User: The target is U6 snRNA-associated Sm-like protein LSm3.

Target sequence: MADVREGHAVGGDIEEPLDLVRLSLDERLYVKMRNDRELTGRLHGFDQHLNMIMSEVEETVTTLELDEETFEEIYRTTQRTIPMIFIRGDGVILISPSPLRQGHK

Starting nanobody, numbered sequentially along the chain: EVQLVESGGGVVQPGGSLRLSCAASGFTLSKYLMSWVRQAPGKGPEWVSSIDGSSGFTLYADSVKGRFTISRDNSKNTLYLQMNSLRPEDTALYYCAKEVRELGELQYSSQGTLVTVSS

Advisor: Every structure and outcome here reflects a prediction model's view of the interface, and none is a laboratory measurement.

User: Round 1 makes Leu59Val/Leu103Phe/Glu105Ile in the binder. How does it fare?

Advisor: It ranks lower than the start, which remains the incumbent. Originally, binder Leu59 rests against target Asp47, Leu103 hydrogen-bonds through its backbone to target Arg37, and Glu105 forms a salt bridge with target Arg80 while touching Ile82. The variant cannot be placed reliably, so its contacts are unknown. Isoleucine lacks the charge for that bridge, but any of the mutations could be responsible.

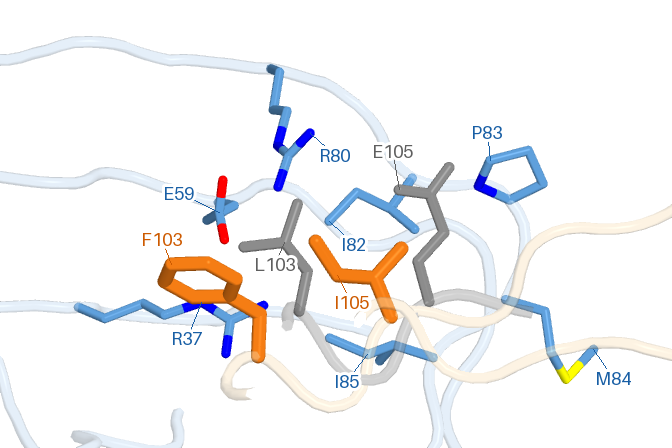
Glu105Ile and Leu103Phe are shown near target Arg37, Arg80 and Ile82, with old side chains gray, new ones orange and target residues blue. Each close-up shows one of several predicted models, with close polar atoms joined by dashes; the discussion ignores those that don't recur across predictions.

User: What about Leu59Asn/Glu99Asp/Glu105Met in round 2?

Advisor: By the model, this design is less likely to bind, and its position on the target is uncertain. Methionine removes the charge facing target Arg80, aspartate shortens the acid that reaches target Arg88, and asparagine makes a hydrophobic contact residue polar. Their effects cannot be separated.

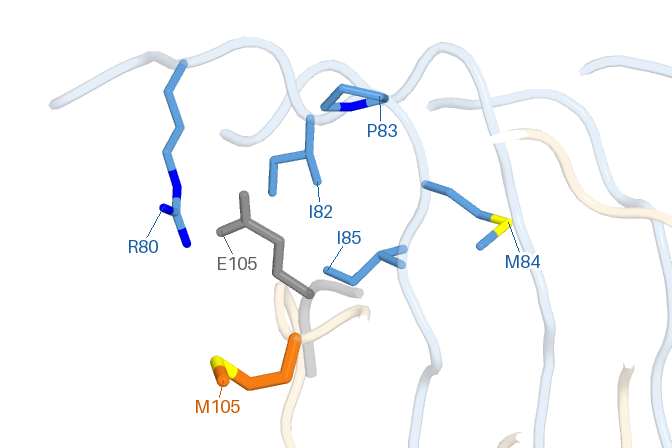
Glu105Met is shown with target Arg80, Ile82 and Met84.

User: Round 3 tries Phe57Met alone. What happens?

Advisor: It ranks about the same, and the incumbent stays. Phe57, in the binder's CDR2 loop, lies against target Asn51 and Phe86, whereas methionine only grazes those residues and Asp47. The ring's closer fit therefore seems dispensable here.

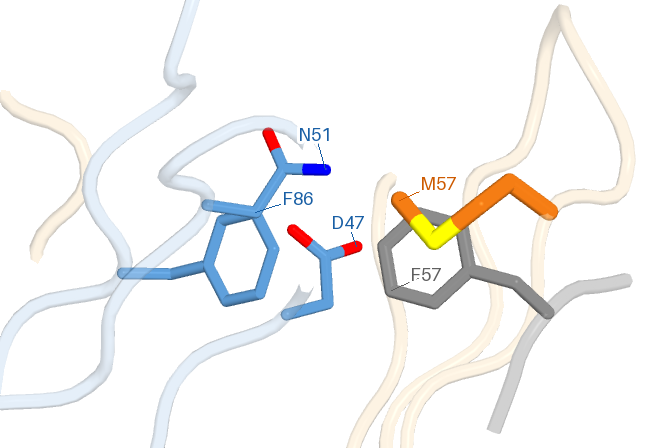
Phe57Met is shown with target Asp47, Asn51 and Phe86.

User: And round 4, Asp52Glu/Gly104Gln/Tyr108Asn?

Advisor: The variant ranks lower. In the incumbent, binder Asp52 forms a salt bridge with target Arg88, Gly104 in CDR3 shares a backbone hydrogen bond with target Phe86, and Tyr108 brushes target Pro83 and Met84. No dependable arrangement emerges afterward. A longer acid might fit the bridge poorly, or glutamine might crowd the paired backbones.

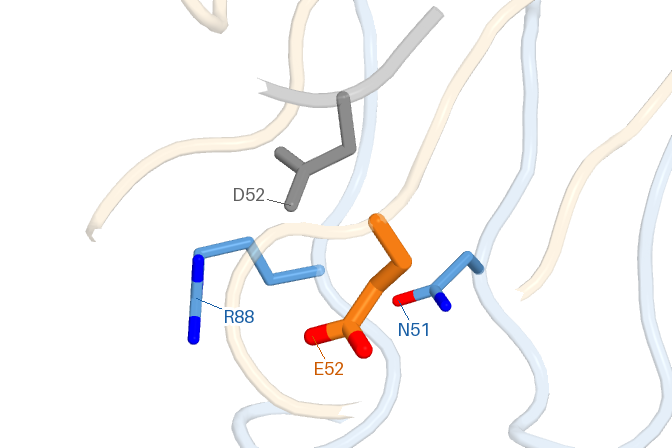
Asp52Glu is shown with target Asn51 and Arg88.

User: How does Gly104Phe/Leu106Ser do in round 5?

Advisor: It is less likely to bind, by the model. Both binder positions originally pair with the backbone of a target strand, Gly104 at Phe86 and Leu106 at Met84, and the leucine also nestles against that methionine. The new geometry is uncertain, but added bulk at 104 and lost hydrophobic surface at 106 are both plausible costs.

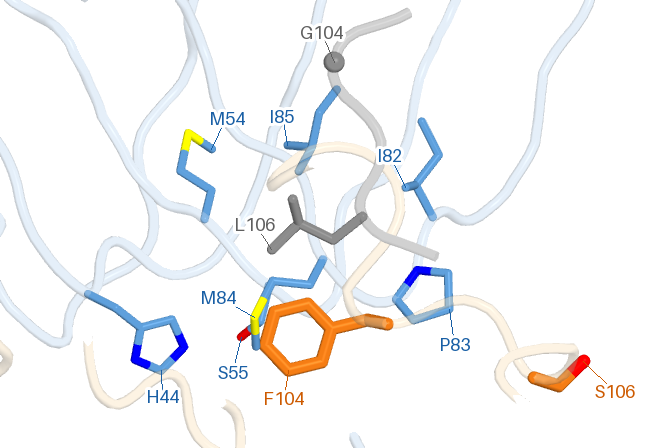
Gly104Phe and Leu106Ser are laid onto the earlier design's pose, near target His44, Met84 and Ile85.

User: Round 6 is Leu29Phe. What is the result?

Advisor: It ranks higher and becomes the incumbent. Neither residue at this CDR1 position makes a lasting contact with the target, so the contacts do not explain the gain. Phenylalanine may support the loop from within the nanobody.

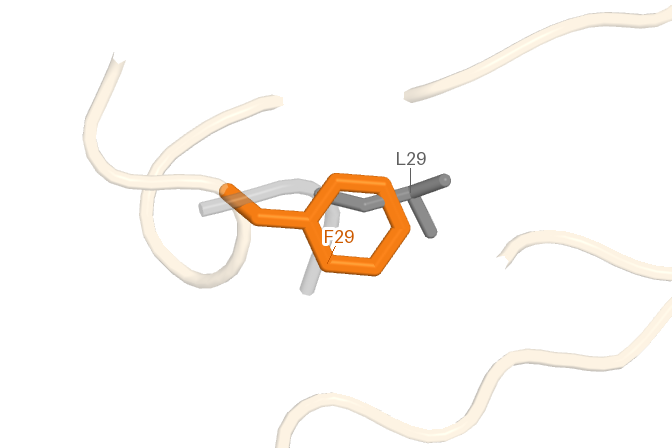
Leu29Phe is shown, with no target residue close enough to draw.

User: With Phe29 carried forward, what does Glu99Gln/Gly104Asn do in round 7?

Advisor: It ranks far lower. The incumbent uses Glu99 to pair with target Arg88 and Gly104 to bond with the backbone of target Phe86, while the variant has no trustworthy placement. Glutamine removes the charge, and asparagine adds a side chain where the backbones meet. Either could matter.

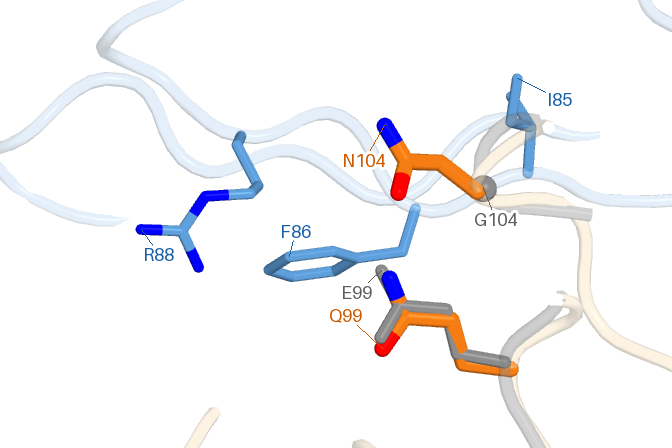
Gly104Asn and Glu99Gln are shown with target Ile85, Phe86 and Arg88.

User: Round 8 brings Leu33Phe/Leu103Ile/Gln107Asp. Where does it land?

Advisor: Lower than the incumbent. Binder residue 33 still touches target Phe86, residue 103 keeps its backbone bond to target Arg37, and residue 107 has no consistent partner before or after. These unchanged contacts leave the drop unexplained.

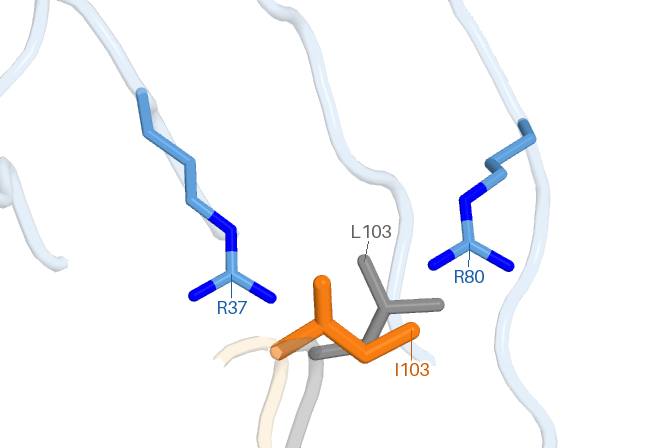
Leu103Ile is shown with target Arg37 and Arg80.

User: What about Leu33Arg/Leu59Trp/Leu103Phe in round 9?

Advisor: By the model, it is far less likely to bind. The incumbent's Leu33 and Leu59 both lie against target Phe86, with Leu59 also touching Asp47, and Leu103 bonds to target Arg37. The variant's contacts cannot be read with confidence. A positive charge and a bulky ring may suit the patch around Phe86 poorly, though neither is tested alone.

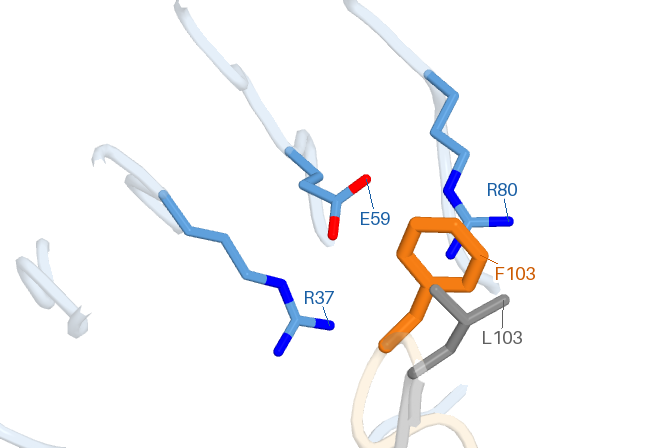
Leu103Phe is shown with target Arg37, Glu59 and Arg80.

User: Round 10 makes only Asp52Gln. How does that go?

Advisor: It ranks far lower. A longer, neutral amide replaces the acid that pairs with target Arg88, and the model no longer settles on a complex. Because this mutation stands alone, it points directly to binder position 52, probably through the lost salt bridge.

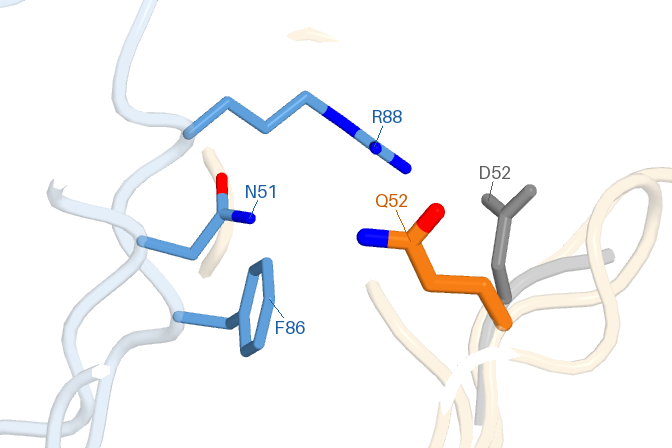
Asp52Gln is shown with target Asn51, Phe86 and Arg88.

User: And Gly104Val in round 11?

Advisor: The model finds it far less likely to bind. Glycine hydrogen-bonds to the backbone of target Phe86, while the valine variant has no reliable docking position. Glycine's small size and flexibility probably permit that close approach, which fits the drop in every design that replaces it.

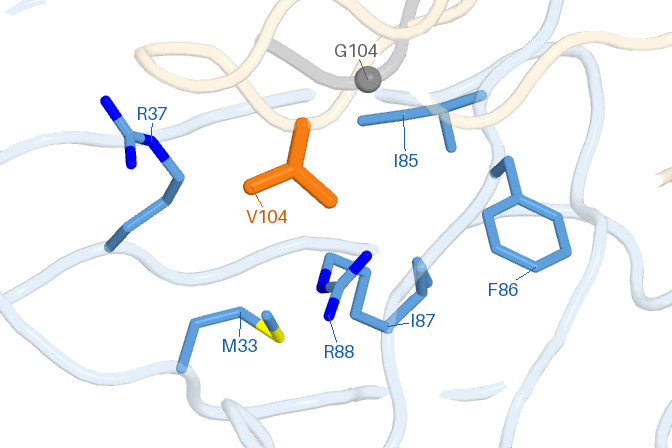
Gly104Val is shown with target Ile85, Phe86 and Ile87.

User: Round 12 combines Leu33Val/Leu59Val/Gly104Arg. What follows?

Advisor: This design ranks far lower, and its placement is doubtful. Both binder leucines that touch target Phe86 are shortened, and the glycine bonded to its backbone gives way to a long, charged residue. Losing glycine might be enough, given round 11, so little can be concluded about the valines.

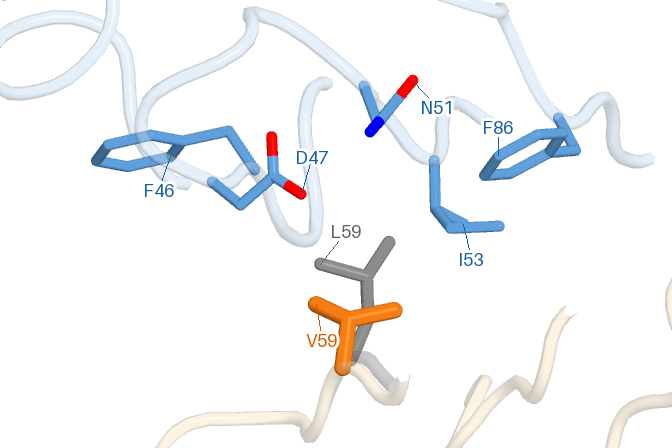
Leu59Val is laid onto the earlier design's pose, near target Phe46, Asp47 and Phe86.

User: What does Ser54Asp do in round 13?

Advisor: The ranking is essentially unchanged, and the mutation is not kept. Neither serine nor aspartate at this CDR2 position engages the target consistently, so the added charge has no evident partner.

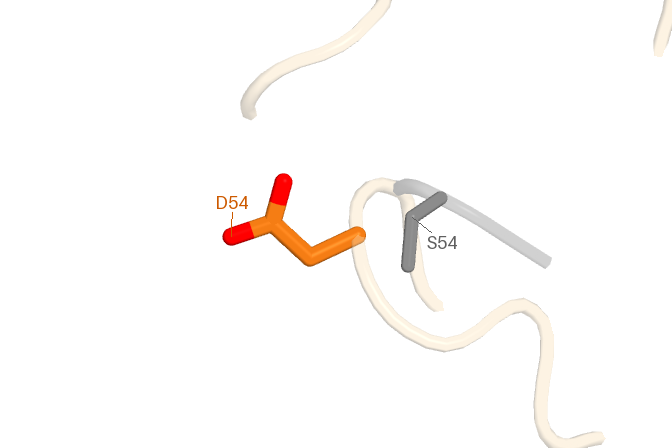
Ser54Asp is shown, with no target residue near enough to include.

User: Round 14 tries Leu33Ile/Phe57His. How does it compare?

Advisor: It ranks lower. Binder Ile33 keeps the contact with target Phe86 and adds Arg88, and binder Ser50 now touches Phe86 too. However, His57 lies against target His49, leaving the phenylalanine's partners, Asn51 and Phe86. The rearranged packing may fit less well despite the new contacts, though either mutation could be the cause.

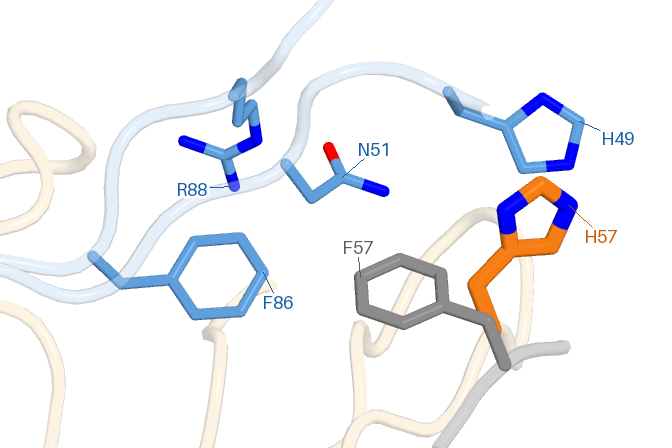
Phe57His is shown with target His49, Asn51 and Phe86.

User: And Ser54Asp/Val100Ile/Leu103Thr in round 15?

Advisor: It is more likely to bind, by the model, and all three mutations join Phe29 in the incumbent. Binder positions 54 and 100 still lack a regular target partner, and Thr103 keeps the backbone bond to target Arg37, so the contacts offer no explanation. Ser54Asp alone makes little difference, which suggests a role for the CDR3 mutations or the combination.

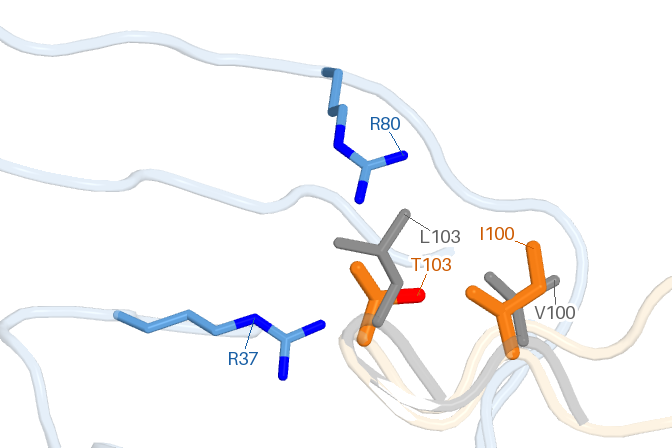
Leu103Thr and Val100Ile are shown with target Arg37 and Arg80.

User: Round 16 puts Leu33Tyr on that design. What happens?

Advisor: It ranks far lower. Tyrosine retains leucine's contact with target Phe86, hydrogen-bonds to target Asn51 and leans against target Arg88, but the salt bridge from binder Asp52 to Arg88 disappears. The larger side chain seems to disturb a pairing worth more than its new contacts, consistent with Asp52Gln.

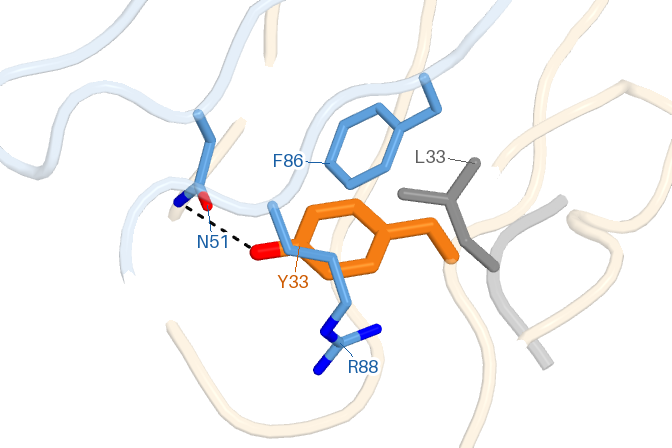
Leu33Tyr is shown with target Asn51, Phe86 and Arg88.

User: How does Gly56Ser/Arg101Lys fare in round 17?

Advisor: The pair ranks higher and is carried forward. Binder residue 56 has no persistent target contact in either form, and Lys101, like the arginine before it, places a positive charge near target Arg88. Lysine might be easier to accommodate there, or serine might steady CDR2, but the contacts do not reveal the cause.

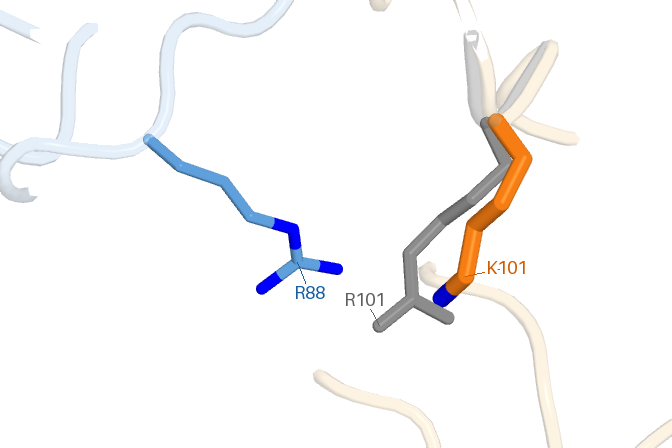
Arg101Lys is shown with target Arg88.

User: Round 18 is Leu33Trp/Leu59Arg. What is the outcome?

Advisor: By the model, it is far less likely to bind. Binder Trp33 still meets target Phe86, but Arg59 touches target Gly45 in place of Phe46, Asp47 and Phe86. Elsewhere, binder Trp47 loses target Gly45, binder Phe57 loses target Asn51, and the Asp52 bridge to target Arg88 breaks. That echoes Leu33Tyr and suggests crowding, although the arginine may contribute.

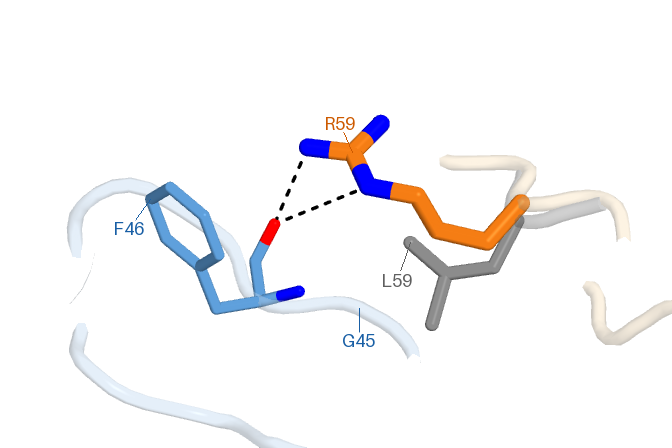
Leu59Arg is shown with target Gly45 and Phe46, with the old binder laid onto the new pose.

User: Which design is best overall?

Advisor: The incumbent from round 17, carrying Leu29Phe/Ser54Asp/Gly56Ser/Val100Ile/Arg101Lys/Leu103Thr. It ranks far higher than the start, and its interface is predicted with confidence.

Final sequence: EVQLVESGGGVVQPGGSLRLSCAASGFTFSKYLMSWVRQAPGKGPEWVSSIDGDSSFTLYADSVKGRFTISRDNSKNTLYLQMNSLRPEDTALYYCAKEIKETGELQYSSQGTLVTVSS

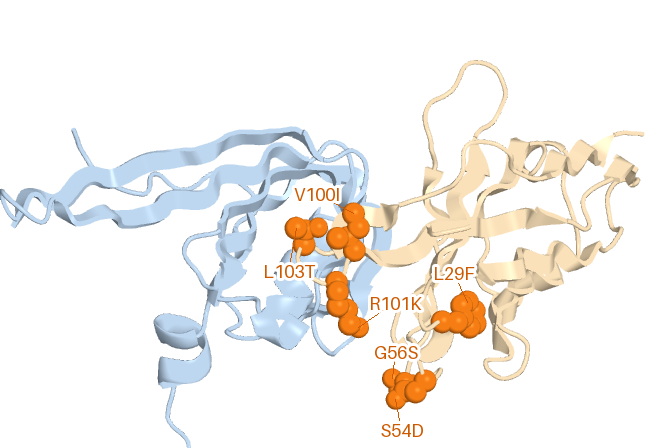
The whole final complex is shown with the target pale blue, the binder pale orange and side chains that differ from the start as orange spheres.

User: What does this target want from a binder?

Advisor: The predictions favor a CDR3 that pairs with the target strand containing Met84 and Phe86, using glycine at 104 and a hydrophobic leucine at 106. Position 103 reaches target Arg37 through its backbone, a bond that leucine, isoleucine and threonine all preserve. They also favor acids facing the target's arginines: binder Asp52 and Glu99 at Arg88, and Glu105 at Arg80. The evidence is clearest for Asp52 and Gly104, each tested alone.

Around these, the preferred binder keeps Leu33, Phe57 and Leu59 against target Phe86, with methionine tolerated at 57. Its framework Val37 and Trp47 cover target Met84, and Trp47 also meets target His44, Gly45 and Ile53.

The predictions argue against replacing Gly104, neutralizing the bridging acids or putting a large ring at 33. The mutations they reward leave these core interactions intact and change side chains with little direct hold on the target.